# Nanobody substitutions against an Asn/Gln amidotransferase domain

The target was an Asn/Gln amidotransferase domain-containing protein from fabids: MILLTEFSIHVAEFFDATIAKGADVKLATNWIMGDIAAYMKNEKVSINDIKLNPQELAELIASIKGGTISVKIGKEIVDPAHIEKMVDKVLSENPKQLEQYRAGKTKIQGFFAGQVMKLSKGKANPGLLNKILQQKLNATS

Starting nanobody, numbered sequentially along its chain: QVQLQESGGGLVQPGGSLRLSCAASGTTIKYNLMGWYRQAPGKERELVASIFMRSGIAYAESVEGRFTISRDNVKNTLYLQMNSLKPEDTAMYYCRDFLRGSWGQGTQVTVSS

Backbone model:
Amino acid sequence: MILLTEFSIHVAEFFDATIAKGADVKLATNWIMGDIAAYMKNEKVSINDIKLNPQELAELIASIKGGTISVKIGKEIVDPAHIEKMVDKVLSENPKQLEQYRAGKTKIQGFFAGQVMKLSKGKANPGLLNKILQQKLNATS
Amino acid sequence: QVQLQESGGGLVQPGGSLRLSCAASGTTIKYNLMGWYRQAPGKERELVASIFMRSGIAYAESVEGRFTISRDNVKNTLYLQMNSLKPEDTAMYYCRDFLRGSWGQGTQVTVSS
Repeated sequence: MILLTEFSIHVAEFFDATIAKGADVKLATNWIMGDIAAYMKNEKVSINDIKLNPQELAELIASIKGGTISVKIGKEIVDPAHIEKMVDKVLSENPKQLEQYRAGKTKIQGFFAGQVMKLSKGKANPGLLNKILQQKLNATS
Repeated sequence: QVQLQESGGGLVQPGGSLRLSCAASGTTIKYNLMGWYRQAPGKERELVASIFMRSGIAYAESVEGRFTISRDNVKNTLYLQMNSLKPEDTAMYYCRDFLRGSWGQGTQVTVSS
């Protein structure tokens, strides 16, 4: 069973990142709050455990709305050092959001994840990305 | 543990038909985003068709009207019906569970006279 707090925080971040990639809001809501939520409930996993990233979801939604699929699977970025460099760049470029996160607005992690996914053109491994983000965001200094 | 096993590939003449199957174990595919990909020699793996329970079905432009994706939730199996096959459809075909990131091992489809 997915915890309500875990579901709402991380799902909202995933939704925001999907919208930031240009997905239709109504379709993204239906997919994330319907199909993906049902999957997470049935499988007892969180959004952080799924391997579909916001970029891929946005492209699938666009394909269904437009009647054409153009999503291609390139090599996923799984090198922690490569993902870490992208995280560092995003954090350095968004100091206001970083300050807000460290002041207690933990939902801002989804903003950072979305920016890294944009930088990686959707290829960063989402689980590894979120792990590295949490480590960097929760660093004591 | 999720496993996906494709079958149904083979050699077929242009204009012919094949039905690919992807048997899933270790998961229930009913609520899943599933898709078929293909990879021709020397080319990138490309998405051919996808299916969600509520969000419907989408196809690559190159296969629209010729291919049909479906699933049987009782058998926990994903299908790809391929009609009017062309030489350019020759590829290794993979099924994918998008949410788990799982891939099958692939089944070869060869369309040749």

All structures and outcomes here are computed predictions, and real binding may differ.

## 1. R54K and L99F

In the starting template, CDR2 residue R54 lay against target G34 and D35, while CDR3 residue L99 contacted target I36, Y39, I50, K51 and L52. Together, R54K and L99F were predicted to be neutral, and the template stayed. The pose shifted and F99 lost I36, but both positions kept their backbone hydrogen bonds, to target D35 and K51 respectively.

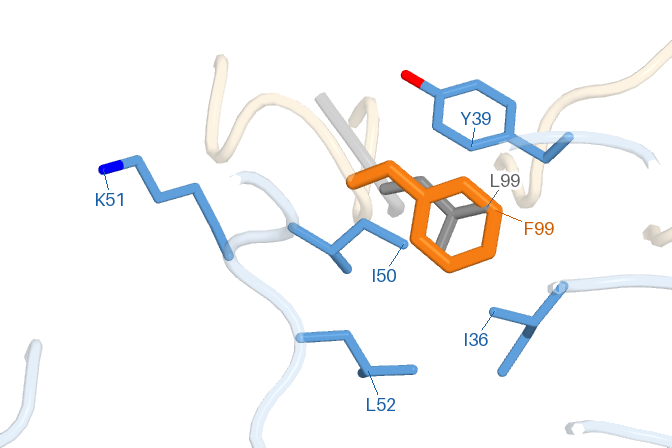
L99F, with the old side chain gray, the new one orange, and target I36, Y39, I50, K51 and L52 blue. The close-ups each come from a single predicted structure, whose polar contacts are dashed; the discussion ignores those that don't recur across predictions.

## 2. T28A, S55N and G101Y

Binder T28 (CDR1) grazed target N42 and E43, S55 (CDR2) hydrogen-bonded to target W31, and G101 (CDR3) brushed target K51. Predicted affinity decreased with T28A, S55N and G101Y. The mutant could not be placed reliably, leaving the cause unclear.

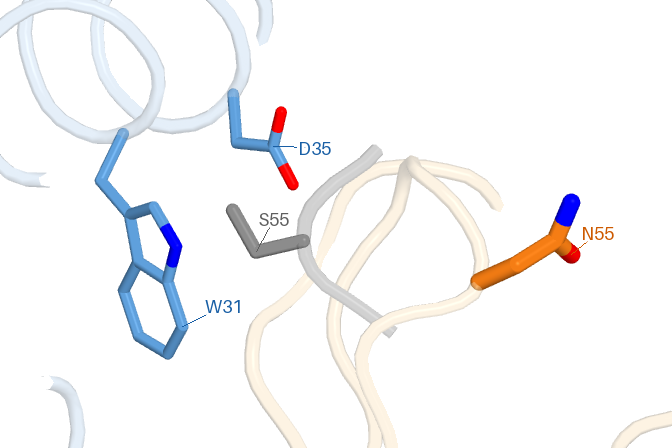
S55N overlaid on the template's pose, near target W31 and D35.

## 3. S55L and A58V

Both substitutions enlarged CDR2 residues: S55, the partner of target W31, and A58, which touched target I64 and I69. The mutant was a poorer predicted binder. Its pose was uncertain, but leucine cannot make serine's side-chain hydrogen bond, which may have mattered.

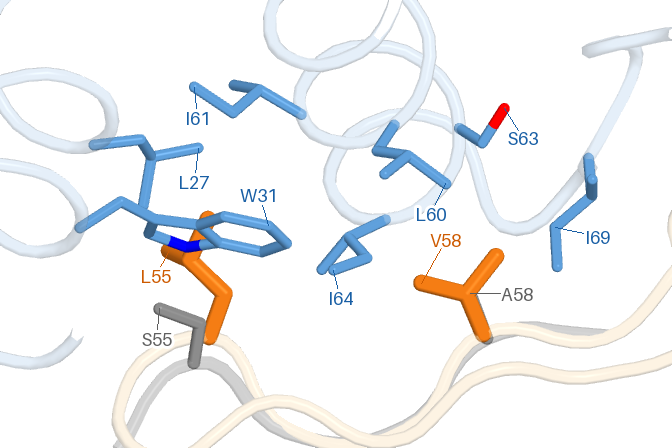
S55L and A58V overlaid on the template's pose, near target W31, I64 and I69.

## 4. S50T and L99Q

S50 in CDR2 had no stable target contact, whereas binder L99 sat among target I36, Y39, I50 and L52. The pair was predicted to be deleterious. No dependable pose emerged, though a polar amide plausibly suited that greasy patch poorly.

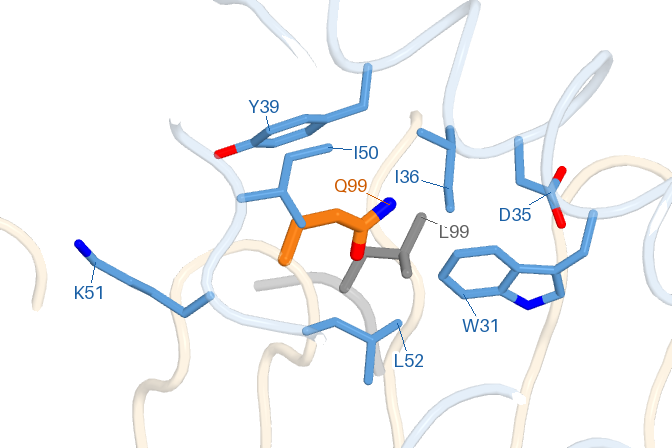
L99Q among target I36, Y39, I50 and L52.

## 5. L33F, R54S and S55I

CDR1 residue L33 rested on target W31 and L60, while binder R54 and S55 engaged target D35 and W31. This mutant was predicted to bind more weakly, and its placement was unresolved. Every mutant replacing S55 had now fared worse, although always with other substitutions present.

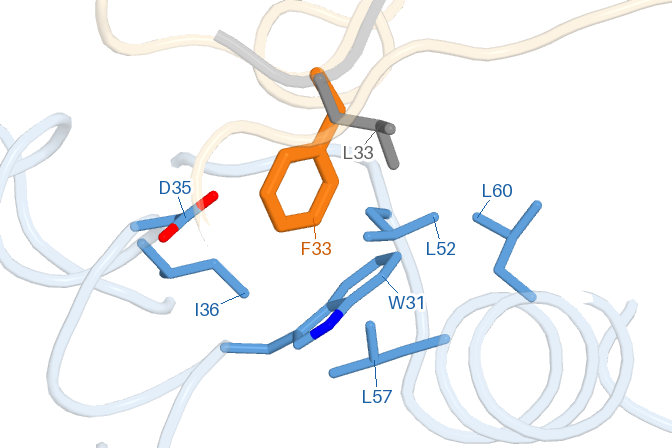
L33F overlaid on the template's pose, near target W31 and L60.

## 6. F52Y and G101E

F52 in CDR2 leaned on target W31, and binder G101 lay at the edge of target K51. Adding a hydroxyl to one and an acidic side chain to the other decreased predicted affinity. Without a trustworthy pose, neither could be singled out.

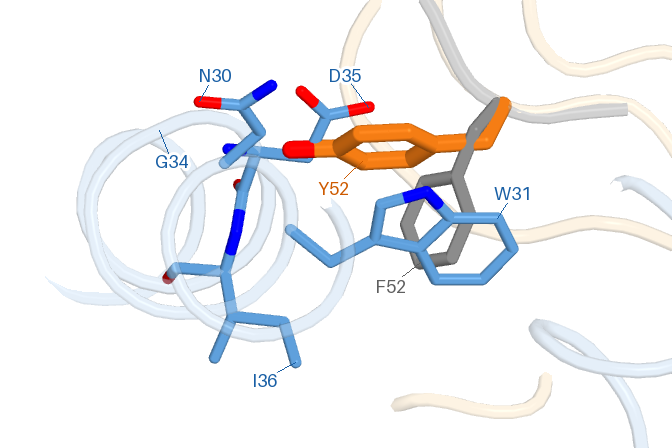
F52Y overlaid on the template's pose, near target W31 and D35.

## 7. Y59T and L99Y

Y59 in CDR2 only skimmed target T68 and I69, while binder L99 occupied the hydrophobic patch. The pair was predicted to be beneficial and became the template. In a shifted pose, T59 formed a backbone hydrogen bond with target strand residue S70, and Y99 kept all of leucine's contacts. Threonine favors extended backbones and may have helped strand pairing, though either substitution could have supplied the gain.

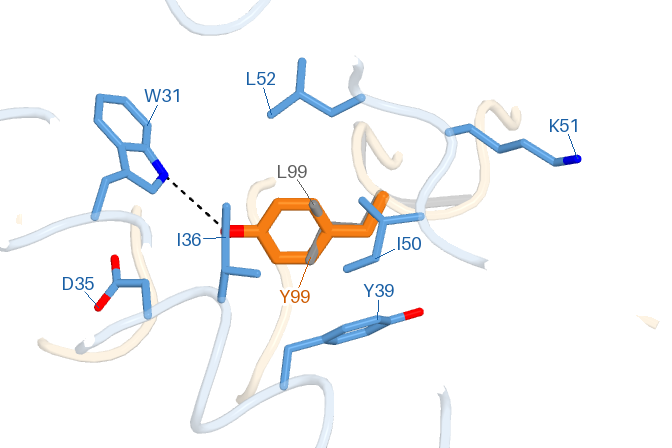
L99Y, with the old binder overlaid on the new pose, among target I36, Y39, I50 and L52.

## 8. I57T and Y99I

I57 in CDR2 paired its backbone with target K72, and binder Y99 covered the hydrophobic patch. Predicted affinity decreased sharply, and no reliable pose was found. Isoleucine branches close to the backbone and may have fitted position 99 badly, but I57T could also have been responsible.

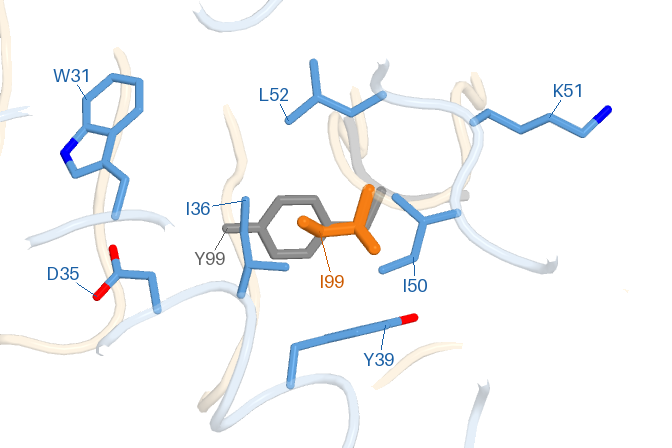
Y99I among target I36, Y39, I50 and L52.

## 9. Y31F and Y99F

Each substitution removed a hydroxyl, from CDR1 residue Y31, which touched target Y39 and N42, and from binder Y99 in the patch. The result was a poorer predicted binder. F31 kept only N42, while F99 preserved the hydrophobic contacts. These small changes did not clearly explain the decline.

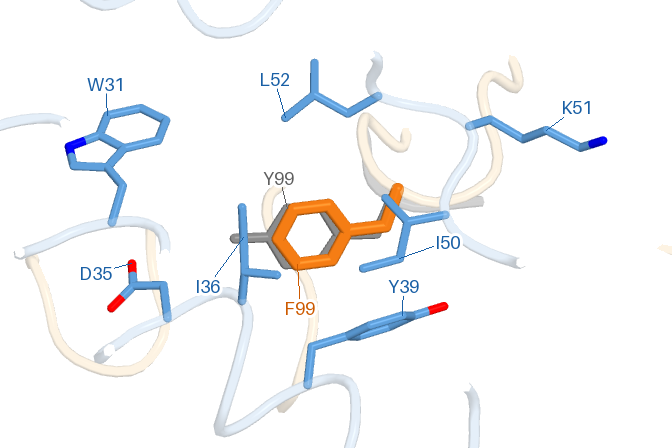
Y99F near target W31, D35, I36 and Y39.

## 10. Y99F and R100L

Next to Y99 in CDR3, R100 hydrogen-bonded to target Y39 and formed a salt bridge with target E43. With Y99F and R100L, the nanobody was predicted to bind much more weakly. Its pose was uncertain, but leucine can make neither polar interaction, which probably added to any cost of Y99F.

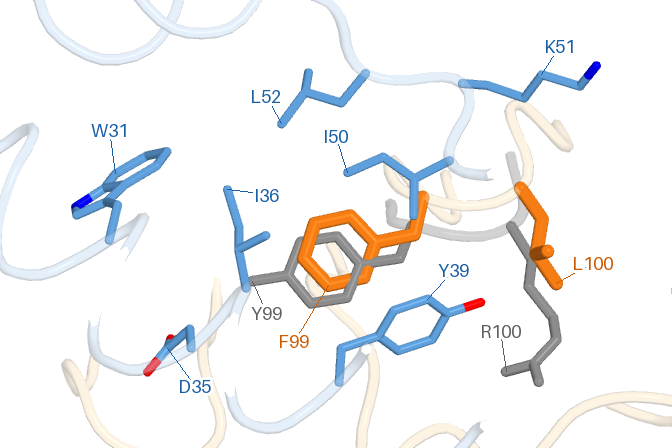
The Y99F and R100L mutant, near target Y39, I50 and K51.

## 11. Y31F and G56D

Binder Y31 touched target Y39 and N42, while G56 in CDR2 grazed target I73 and G74. Predicted affinity increased greatly, and this mutant became the template. D56 rested against I73 and hydrogen-bonded to the G74 backbone, while F31 kept N42. The pose shifted, bringing binder F52 and Y99 against target D35, with Y99 hydrogen-bonding to it. Since Y31F also appeared in the weaker mutant 9, the new aspartate anchor seemed the likelier source, though it was never tested alone.

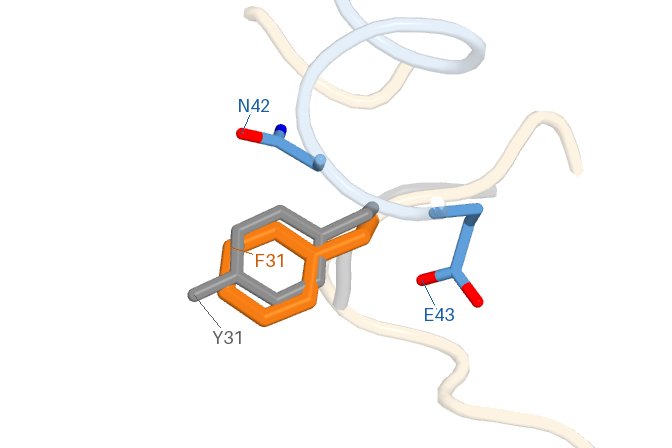
Y31F, with the old binder overlaid on the new pose, beside target N42 and E43.

## 12. N32L and D56N

N32 in CDR1 contacted target Y39, and binder D56 held the loop at target I73 and G74. These substitutions were predicted to be strongly deleterious. L32 still touched Y39, but N56 lost the G74 bond. As the pose moved, binder F98 gained a backbone bond to target L52, while Y99 lost its bonds to target W31 and D35. A carboxylate accepts hydrogen bonds more strongly than an amide, which may explain the loosened anchor.

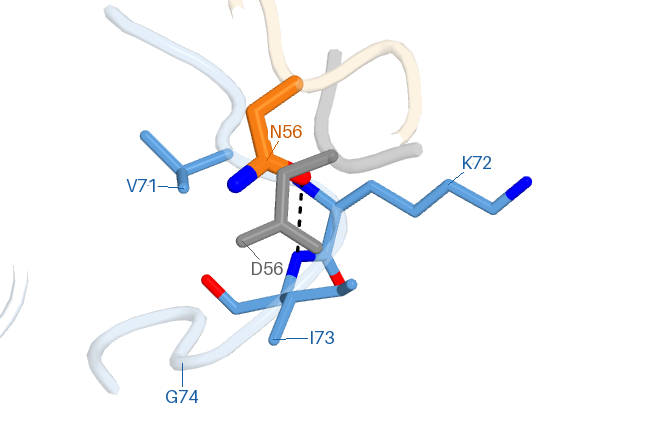
D56N beside target K72, I73 and G74.

## 13. M53S, R54S and A58G

In CDR2, M53 touched target D35 and A38 and bonded to D35 through its backbone, R54 touched target G34, and A58 skimmed the target strand from I69 to V71. Shrinking all three gave a far poorer predicted binder with no settled pose. Glycine's flexibility might have disturbed the strand pairing of neighboring I57 and T59.

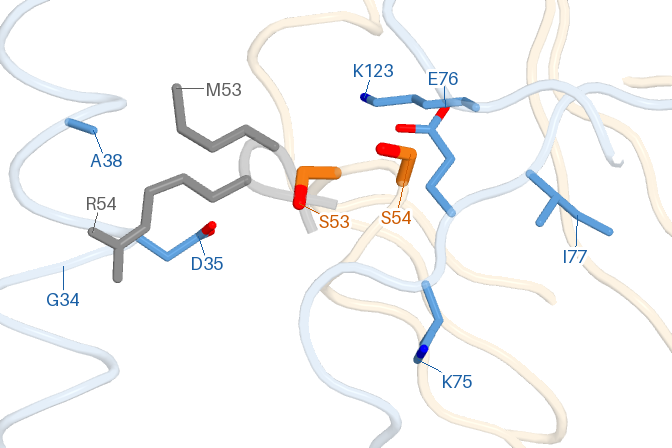
M53S and R54S overlaid on the template's pose, near target G34, D35 and A38.

## 14. R54K and F98L

Binder R54 lay against target G34, and F98 in CDR3 against target L60. Predicted affinity decreased steeply. Both new side chains made only glancing contacts, and binder Y99 no longer pressed against target D35. R54K had been part of a neutral mutant, so the likelier problem was that leucine did not reach L60.

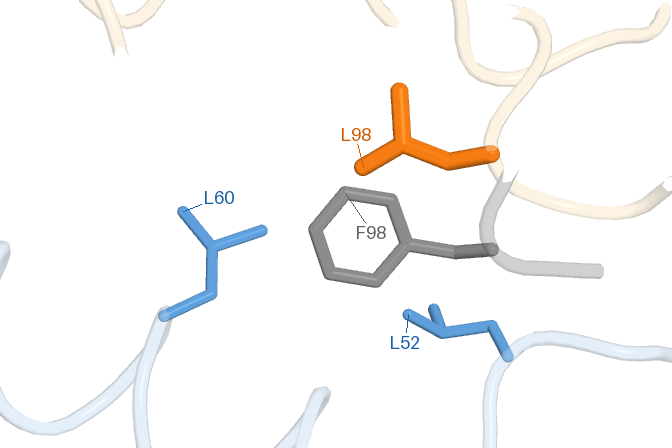
F98L near target L52 and L60.

## 15. N32S, M53S and R54S

Serines replaced binder N32, beside target Y39, and M53 and R54, beside target D35 and G34. The mutant was predicted to bind more tightly and became the template. S32 retained Y39, and S53 bonded to D35 through both backbone and hydroxyl. That extra bond may have outweighed the loss of R54's packing and of binder R100's bond to Y39 in the shifted pose. Mutant 13 shared M53S and R54S, so either A58G had hurt there or N32S helped here.

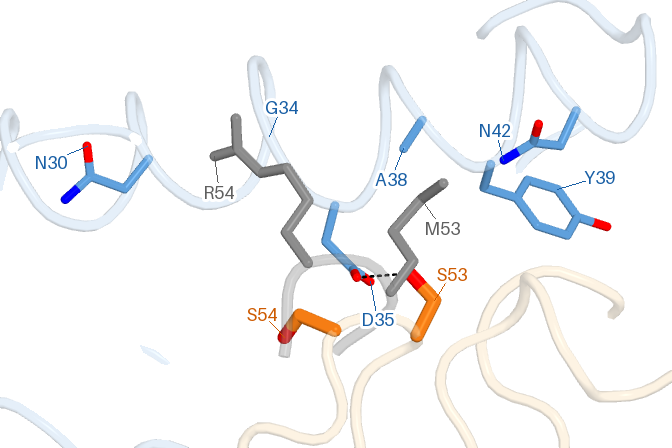
M53S and R54S near target G34, D35 and A38.

## 16. L33S and F52W

Binder L33 and F52 both touched target W31, with F52 also reaching D35. This pair was predicted to be highly deleterious. W52 kept the same partners, while S33 traded W31 for a hydrogen bond to D35. That bond probably could not replace hydrophobic cover over the indole, though tryptophan's bulk may also have hurt.

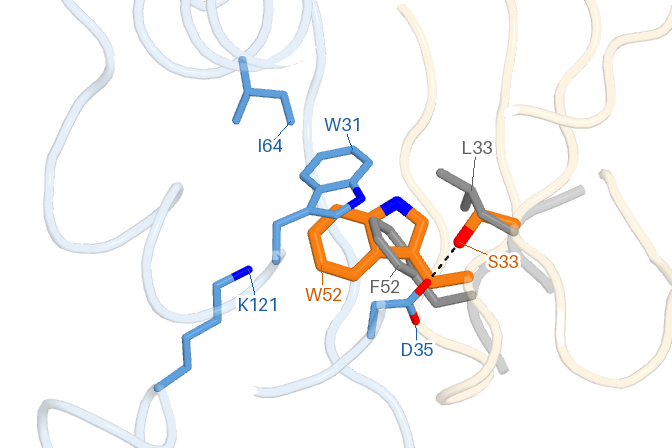
L33S and F52W near target W31 and D35.

## 17. R96T and R100K

CDR3 residues R96 and R100 formed salt bridges with target E56 and E43, respectively, and R100 also touched target Y39. The mutant was predicted to bind far more weakly and could not be placed with confidence. Threonine removes one charge, and lysine lacks arginine's broad bonding surface, so both bridges may have suffered.

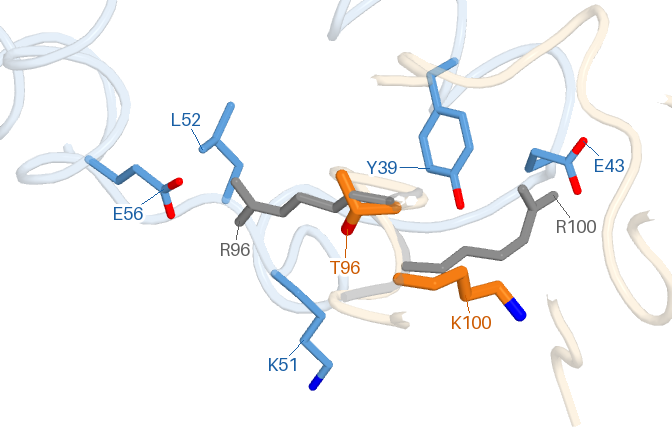
R96T and R100K overlaid on the template's pose, near target Y39, E43 and E56.

## What the predictions favor

Mutant 15 was the best design, a far better predicted binder than the start, with a confidently modelled interface. It carried Y31F, N32S, M53S, R54S, G56D, Y59T and L99Y.

Final sequence: QVQLQESGGGLVQPGGSLRLSCAASGTTIKFSLMGWYRQAPGKERELVASIFSSSDIATAESVEGRFTISRDNVKNTLYLQMNSLKPEDTAMYYCRDFYRGSWGQGTQVTVSS

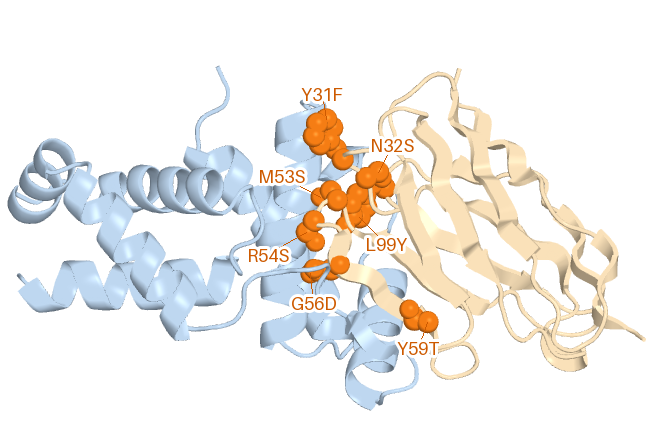
The final complex, with the target pale blue, the binder pale orange, and side chains that differ from the start as orange spheres.

The predictions favor tyrosine at binder position 99, its ring covering target I36, Y39, I50 and L52 and its hydroxyl bonding to W31 and D35. Hydrophobic binder residues L33 and F52 cover target W31, and F98 reaches target L60. Around this core, they favor serine at binder 53 for target D35, aspartate at 56 for the target G74 backbone, and arginines at 96 and 100 for target E56 and E43. Binder I57 and T59 pair through their backbones with target K72 and S70.

Changes to avoid include shrinking binder L33 or F98, removing the charge at 56, replacing either CDR3 arginine, swapping S55 or A58, and placing glutamine or isoleucine at 99. Because every mutant combined substitutions, these preferences remain inferences.